# Nanobody variants against a Leptospira leucine-rich repeat protein

The target is a leucine-rich repeat protein from Leptospira interrogans.

Target sequence: MKDYSVILSSLSIMKIQYTALNRNRSMFFGFRRHVRIFLTIVFGLFSVQLQANDGYETFTNLKEALEHASSFSSSNVRILDLSRQKFAVFPKEIWELKKLVILNVNTNQLDALPEKIGRLKGLQMLDLSHNRLTTLPSEIGQLHNLTELYLQYNRIKTLPEEIARLQNLRKLTLYENPIPPQELDKIRKLLPNCEIRF

Starting nanobody, numbered sequentially along the chain: QVQLQESGGGLVQAGGSLRLSCAASGSTDSIDLMGWYRQAPGKEREFVATIIDEDHIHYADSVKGRFTISRDNAKNTVYLQMNSLKPEDTAVYYCAVAIRGPFGFPREPSYWGQGTQVTVSS

Structure prediction before any mutation:
């Protein structure tokens, strides 16, 4: 990667940190790791003190993520991409990664999201698209920091009323699910300020 | 940048078949989902079929059992085999691709072909 934009819109939260640190010129040192990245990259000059911030590296292998999380030098696994791994069931070790901010498990064969999802309270972006989910557990409502939830291309017919507790949710994708019209109306009422894509 | 070239449209009698092709060129390494959408006169564009891999294929209810989507990754080409065509299938068919987004998230289709006309006469 050499992708500063890191960083991107999904890292708009890091934008504040980036702009605050960017009083000197910088550019593209967004972003990983971003955080420090950003301190820094741009500051190619300072890159020597930097490595990718461990907490902002995207992990694509669960075992490596778990080893990193248990390291004395770093305890932050914040971004985990387990897409296209042919999972039929969530690996139970995911629930040990309590600092996750972004969890991607799209394009697997998952038929359920366990109630333990409610333990990952730092989640801001959750991608469950292209799976075989029929609903979500009520514990989804415990993810108070969630801003984006991707559920397209599943088998969802209903969502729990607790979805209304996601007060920070700004984007919900539901297209290509067999949701009856009455349930769509209910979901709109539960999330009146959310951009919902049916 | 991804460019899409569609082919295979035309005029066919009801009950007939057509095979659409769409080849992607340019920056194709990040292509994730490929698919077909269609738009009949006076209607909104609607989903027809998408494919990521052999385990992730989706069809609109109106075409299930009649249309088959497939993909040749070596050629970055998606196909739509359309059998048992009905006049209701008359539309401009668009190829679309989505690229992998940040953190591996799939994006909605962001590159579109110019469309190919399919006309089914009764």
């Amino acid at each position: 990667m050499k992708d500063y934009s890191v960083i991107l819109s999904s890292l708009s939260i890091m934008k504040i940190q980036y702009t605050a640190l960017n009083r000197n010129r910088s550019m593209f040192f967004g972003f990983r790791r971003h955080v420090r990245i950003f301190l820094t990259i741009v500051f190619g000059l300072f890159s020597v003190q930097l490595q990718a911030n461990d907490g902002y590296e995207t992990f694509t292998n669960l075992k490596e993520a778990l080893e990193h999380a248990s390291s004395f030098s770093s305890s932050n696994v914040r971004i985990l991409d387990l897409s296209r791994q042919k999972f039929a069931v969530f690996p139970k070790e995911i629930w040990e990664l309590k600092k996750l901010v972004i969890l991607n498990v799209n394009t697997n064969q998952l038929d359920a999201l366990p109630e333990k999802i409610g333990r990952l309270k730092g989640l801001q972006m959750l991608d469950l698209s292209h799976n075989r989910l029929t609903t979500l557990p009520s514990e989804i409502g415990q993810l108070h920091n969630l801003t984006e939830l991707y559920l397209q291309y599943n088998r969802i017919k209903t969502l729990p009323e607790e979805i209304a507790r996601l007060q920070n949710l700004r984007k919900l994708t539901l297209y290509e699910n067999p949701i009856p019209p009455q349930e769509l109306d209910k979901i709109r009422k539960l999330l009146p300020n959310c951009e919902i894509r049916f | 940048q991804v460019q899409l070239q569609e082919s295979g449209g035309g005029l066919v009698q009801a009950g007939g078949s057509l095979r659409l092709s769409c080849a992607a060129s340019g920056s194709t390494d990040s292509i994730d989902l490929m698919g077909w959408y269609r738009q009949a006169p006076g209607k909104e564009r609607e989903f027809v079929a998408t494919i990521i891999d052999e385990d992730h294929i989706h069809y609109a209810d109106s075409v299930k059992g009649r249309f088959t989507i497939s993909r040749d990754n070596a050629k970055n080409t998606v196909y739509l085999q359309m059998n048992s065509l009905k006049p209701e299938d008359t539309a401009v068919y668009y190829c679309a691709v989505a690229i992998r987004g940040p953190f591996g998230f799939p994006r909605e289709p962001s590159y579109w072909g110019q469309g190919t006309q399919v006309t089914v006469s009764s």

All structures and binding outcomes here come from computation, and none has been measured.

## The middle of CDR3

The starting nanobody serves as the initial running best, and against it Pro102→Phe is predicted to bind more weakly. The binder's Pro102 has no stable contact with the target, and the variant cannot be placed on the target reliably, so contacts do not explain the loss. Proline restricts the backbone and may help shape CDR3 for the residues that follow it. Pro102 is retained.

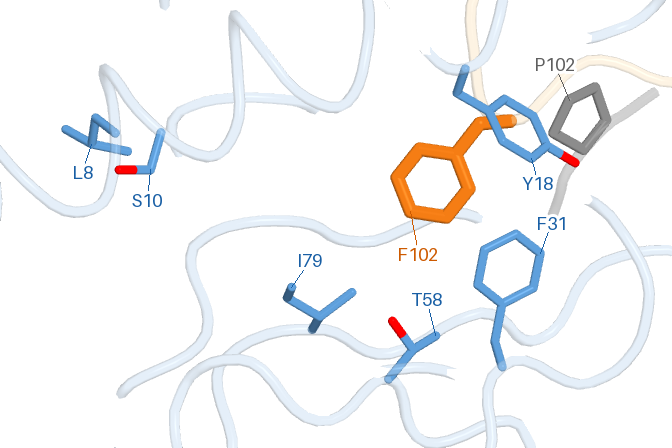
Close-up of Pro102→Phe with target Leu8, Ser10, Tyr18, Phe31, Thr58 and Ile79, showing the old side chain in gray, the new one in orange and target residues in blue. In every panel, a dashed line is a polar contact in that particular model; the text counts only contacts that most of the models share.

The predicted effect of Gly104→Arg on binding, judged against the running best, is a large reduction. The backbone of the binder's Gly104 forms hydrogen bonds with target Asn104 and Asn106, whereas the arginine variant yields no dependable binding geometry. A backbone lying this close to the target probably leaves little room for a side chain, and arginine is among the largest. The mutation is dropped.

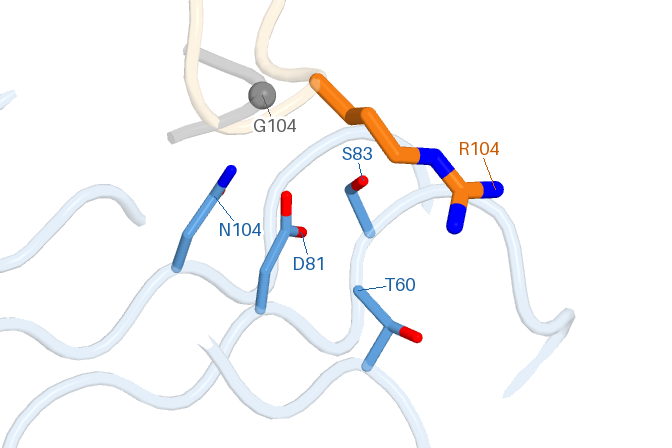
Close-up of Gly104→Arg with target Thr60, Asp81, Ser83 and Asn104.

Binding after Phe103→Tyr is predicted to be stronger. The binder's Phe103 lies against target Leu11, Ile79 and Ile102, and its backbone hydrogen-bonds to target Asn104. Tyrosine keeps the isoleucine contacts and the hydrogen bond but loses Leu11, so no added contact accounts for the gain. Its hydroxyl may suit a partly exposed site while the ring still covers the hydrophobic patch. This variant becomes the running best.

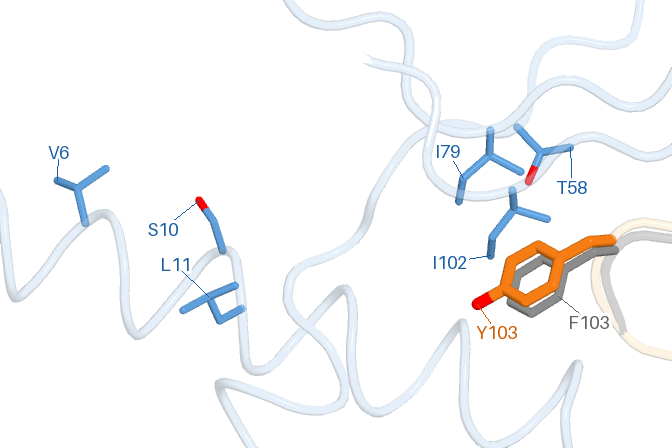
Close-up of Phe103→Tyr with target Val6, Ser10, Leu11, Thr58, Ile79 and Ile102.

## CDR2 beside target Thr107

The modelled consequence of Ile52→Tyr is weakened binding. The binder's Ile52 rests against target Thr107 and His130, and tyrosine keeps Thr107 while trading His130 for Arg84. Elsewhere in the binder, Leu33 meets target His130, Arg100 settles against target Arg84, and the Gly104 backbone gains a hydrogen bond to that same arginine. The binder's His56, however, loses its hydrogen bond to the backbone of target His130. In this background the added contacts apparently do not repay the rearrangement, and the mutation is not carried forward.

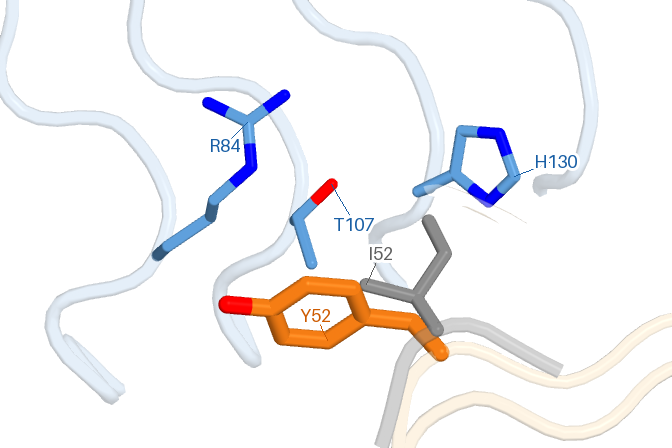
Close-up of Ile52→Tyr with target Arg84, Thr107 and His130.

## CDR3 side chains on the target's strands

Against the running best, Phe105→Tyr is predicted to make the nanobody a much poorer binder. The binder's Phe105 sits among target Ile102, Asn104, Met125, Asp127 and Tyr150. With tyrosine the binder shifts and only Met125 stays in contact at this position, although the binder's Asp32 now lies against target Arg84. The site probably has no room for a hydroxyl at the far end of the ring, so the substitution that helps at position 103 does not transfer here. Phe105 stays.

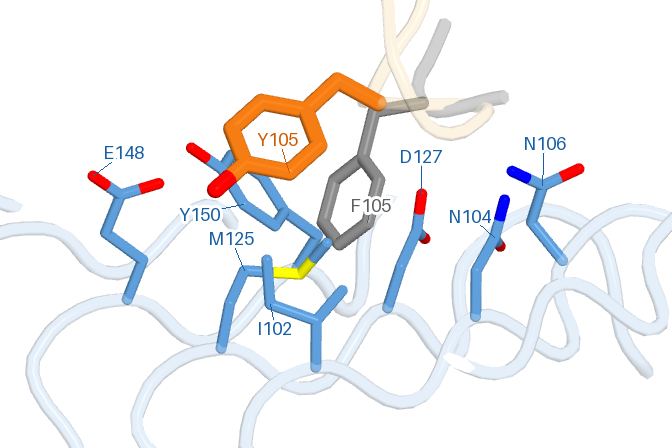
Close-up of Phe105→Tyr with target Ile102, Asn104, Asn106, Met125, Asp127, Glu148 and Tyr150.

The computed affinity conferred by Tyr103→Leu trails that of the running best. Leucine keeps the contact with target Ile79 and the backbone hydrogen bond to target Asn104, but it leaves Ile102 for Thr58 and Asp81 as the binder moves. The binder's Gly104 loses its hydrogen bond to target Asn104, and its Phe105 parts from target Ile102 and Tyr150. Hydrophobicity alone seems insufficient, and a flat ring may be what keeps this stretch of the loop aligned. Tyr103 is kept.

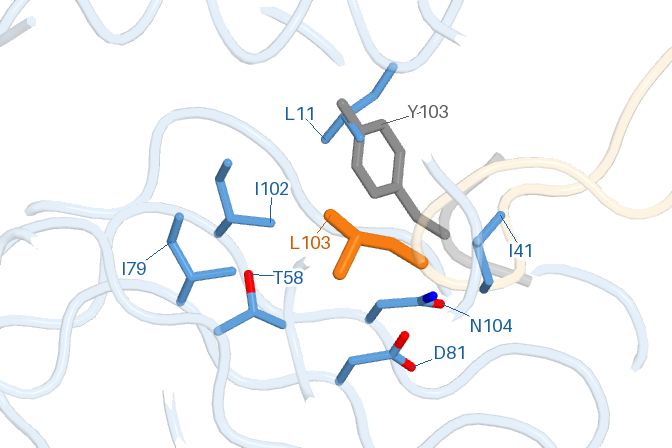
Close-up of Tyr103→Leu with target Leu11, Ile41, Thr58, Ile79, Asp81, Ile102 and Asn104.

Phe105→Met, compared with the running best, is predicted to be roughly equivalent. Methionine holds on to target Met125, Asp127 and Tyr150 but gives up Ile102 and Asn104, and the binder's framework residue Phe47 loses touch with target Glu176. A flexible, nonpolar chain can plausibly adapt to the space that the ring occupies, which suggests that aromaticity is not required here. With no clear gain, the running best is unchanged.

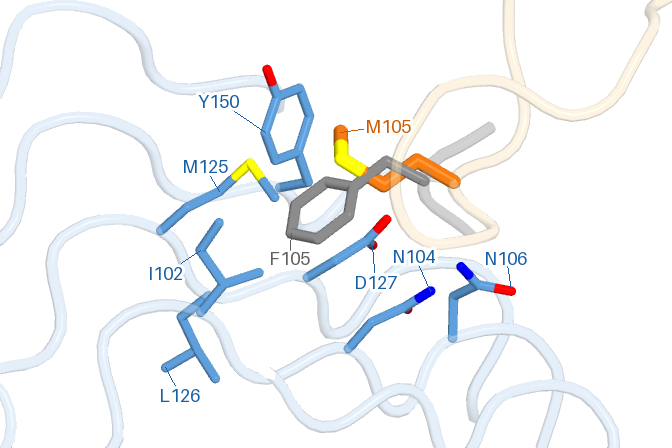
Close-up of Phe105→Met with target Ile102, Asn104, Asn106, Met125, Leu126, Asp127 and Tyr150.

Relative to the running best, Tyr103→Arg has the computed effect of reducing binding. Arginine touches target Ile79 and Ile102 and preserves the backbone hydrogen bond to target Asn104, just as tyrosine does, so the contacts do not distinguish the two. A flexible, charged side chain is probably a poorer cover for isoleucines than a rigid ring. The variant is set aside.

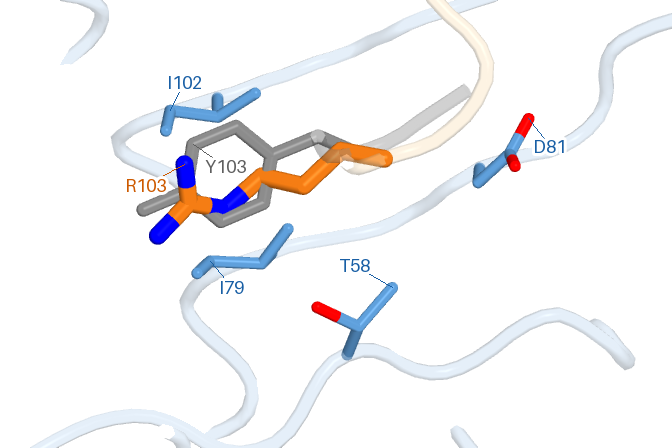
Close-up of Tyr103→Arg with target Thr58, Ile79, Asp81 and Ile102.

## Polar contacts around target His130 and Asp127

Modelled binding after His56→Tyr is much weaker. The binder's His56, in CDR2, nestles against target Thr107, Asn108 and His130 and hydrogen-bonds to the backbone of Asn108 and His130. The tyrosine variant has no trustworthy placement on the target. Although tyrosine is aromatic and can form hydrogen bonds, its polar group lies farther out and probably cannot stand in for the ring nitrogens of histidine. His56 is retained.

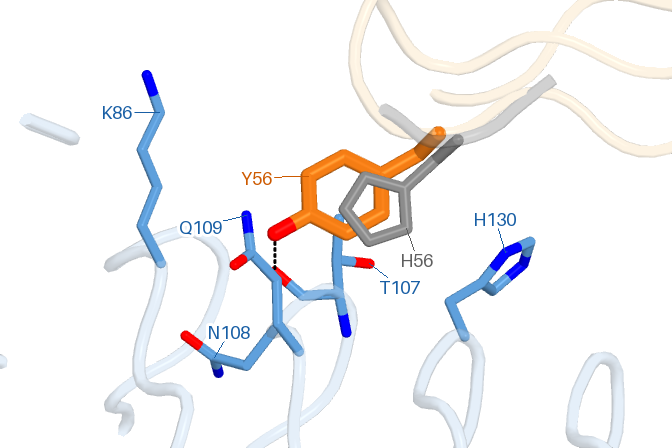
Close-up of His56→Tyr with target Lys86, Thr107, Asn108, Gln109 and His130.

The predicted consequence of Phe105→His is largely preserved binding. The binder shifts, and histidine keeps the contact with target Tyr150 and forms a hydrogen bond to target Asp127, while the contacts with target Ile102, Asn104 and Met125 disappear. The polar interaction may offset the lost packing. Taken with methionine and tyrosine, this suggests that the site tolerates varied chemistry more readily than a longer rigid side chain. The running best keeps Phe105.

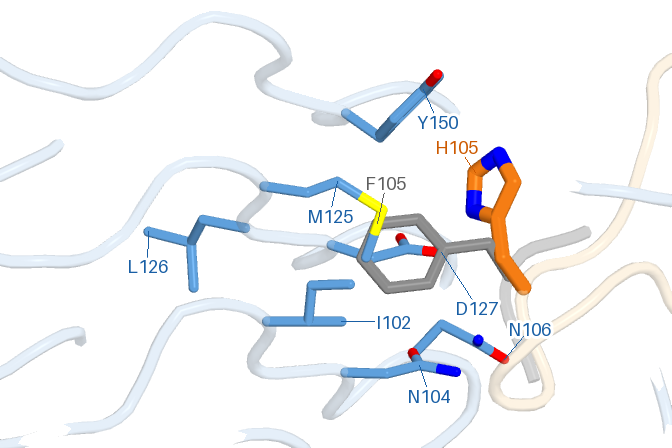
Close-up of Phe105→His with target Ile102, Asn104, Asn106, Met125, Leu126, Asp127 and Tyr150.

His56→Met is expected to leave the nanobody a far poorer binder than the running best. The modelled complex is too uncertain for new contacts to be read from it. Methionine is flexible enough to fit many spaces, but it cannot donate a side-chain hydrogen bond to the target backbone around Asn108, which is a likely reason for the loss. The mutation is not kept.

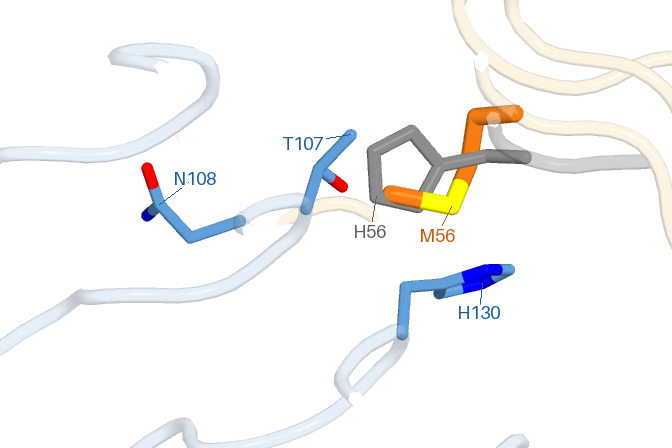
Close-up of His56→Met with target Thr107, Asn108 and His130.

The predicted affinity conferred by His56→Leu falls far below that of the running best. Again the binder finds no well-defined position on the target. Leucine is close to histidine in size but is branched and entirely nonpolar. The three replacements together suggest that this target loop favors the combination of a compact ring and well-placed hydrogen-bonding atoms. His56 remains.

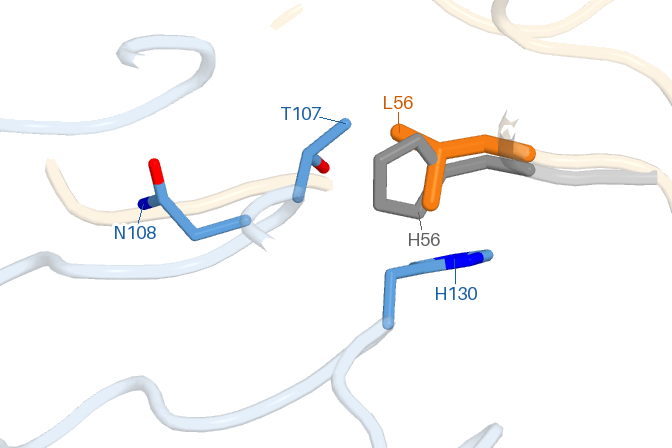
Close-up of His56→Leu, with the variant superimposed on the earlier design's pose, beside target Thr107, Asn108 and His130.

## The CDR3 backbone and neighboring CDR2

Set against the running best, Pro106→Met is predicted to bind more strongly. The binder's Pro106 only grazes target Asn106, Asp127, Ser129 and Gln152. Methionine forms a backbone hydrogen bond to target Asp127 and lays its side chain against target His130, while the binder's Tyr103 gains a contact with target Asn53. Proline has no backbone NH to donate, so replacing it plausibly supplies a partner for the aspartate. The shares of backbone and side chain in the gain cannot be separated. This variant becomes the running best, carrying Tyr103 and Met106.

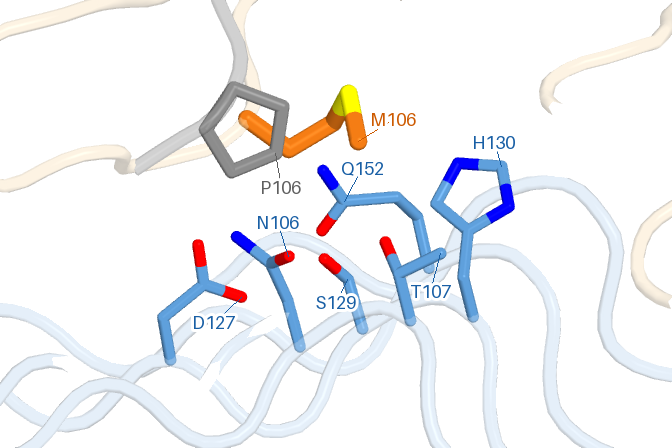
Close-up of Pro106→Met with target Asn106, Thr107, Asp127, Ser129, His130 and Gln152.

Judged against the running best, the modelled effect of Gly104→Ala is a reduction in binding. Alanine preserves the backbone hydrogen bonds that glycine makes to target Asn104 and Asn106, but the binder's Tyr103 loses its contact with target Asn53. That small change does not fully explain the result. Even a methyl group may crowd the site or strain a conformation open to glycine, consistent with the larger penalty for arginine. Gly104 is retained.

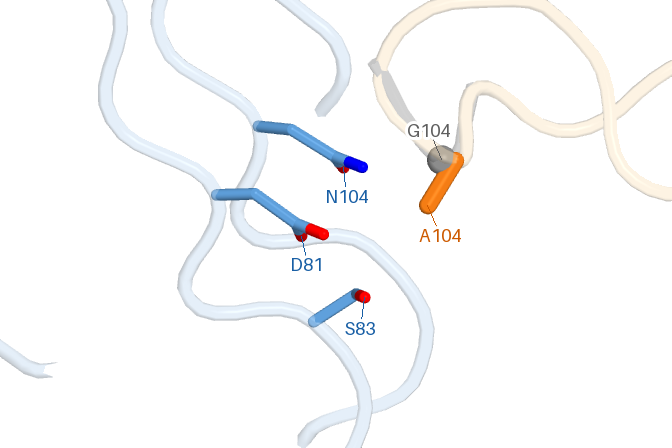
Close-up of Gly104→Ala with target Asp81, Ser83 and Asn104.

Binding after Ile52→Tyr, now made with Met106 in place, is predicted to be stronger. As before, tyrosine keeps target Thr107 and exchanges His130 for Arg84, the binder's Arg100 comes against target Arg84, and its His56 loses the hydrogen bond to the target His130 backbone. This time, the binder's Leu33 and Thr50 both gain contact with target Tyr153.

The two Ile52→Tyr variants differ only at position 106, so the reversal points to coupling between CDR2 and CDR3. One possibility is that Met106 already covers target His130, making the departure of Ile52 less costly. The variant becomes the running best.

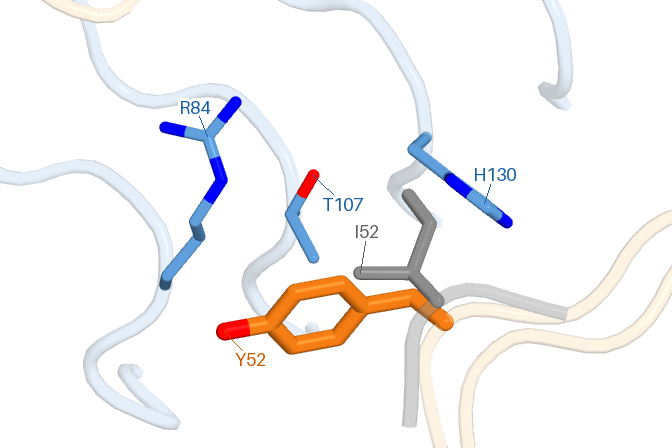
Close-up of Ile52→Tyr in the Met106 background, with target Arg84, Thr107 and His130.

## The resulting complex

The best design overall carries Ile52→Tyr, Phe103→Tyr and Pro106→Met. It is predicted to bind far better than the starting nanobody, and its interface is modelled with confidence.

Final sequence: QVQLQESGGGLVQAGGSLRLSCAASGSTDSIDLMGWYRQAPGKEREFVATIYDEDHIHYADSVKGRFTISRDNAKNTVYLQMNSLKPEDTAVYYCAVAIRGPYGFMREPSYWGQGTQVTVSS

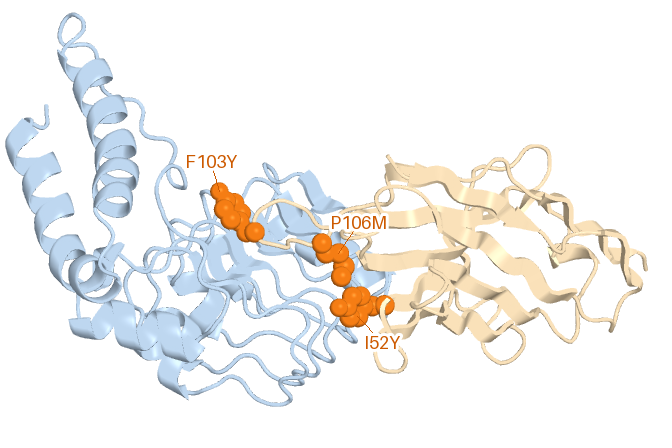
The whole final complex, with the target in pale blue, the binder in pale orange and the side chains that differ from the start as orange spheres.

## What the target favors in a binder

The predictions favor a CDR3 that lies close along the target's strands and hydrogen-bonds through its backbone to target Arg84, Asn104, Asn106 and Asp127. Binder position 103 does best with an aromatic ring over target Ile79 and Ile102, with tyrosine ahead of phenylalanine. Position 104 favors glycine. Position 105, near target Asp127 and Tyr150, accepts phenylalanine, methionine or histidine about equally. At position 106, methionine offers a free backbone NH and a side chain that reaches target His130, Gln152 and Tyr153.

In CDR2, the predictions favor histidine at position 56, hydrogen-bonded to the target Asn108 backbone. Tyrosine at position 52, against target Arg84 and Thr107, is favored with Met106 but not with Pro106. Around these positions, the binder's Asp32 and Glu108 form salt bridges with target Arg84 and Arg197, respectively, and its Leu33, Phe47, Thr50 and His58 gather around target Tyr153. These supporting residues are not varied, so their individual importance is unknown.

The largest predicted losses, and the clearest changes to avoid, come from arginine at binder position 104, tyrosine at 105, and tyrosine, methionine or leucine at 56. Phenylalanine at 102, leucine or arginine at 103, and alanine at 104 are also disfavored.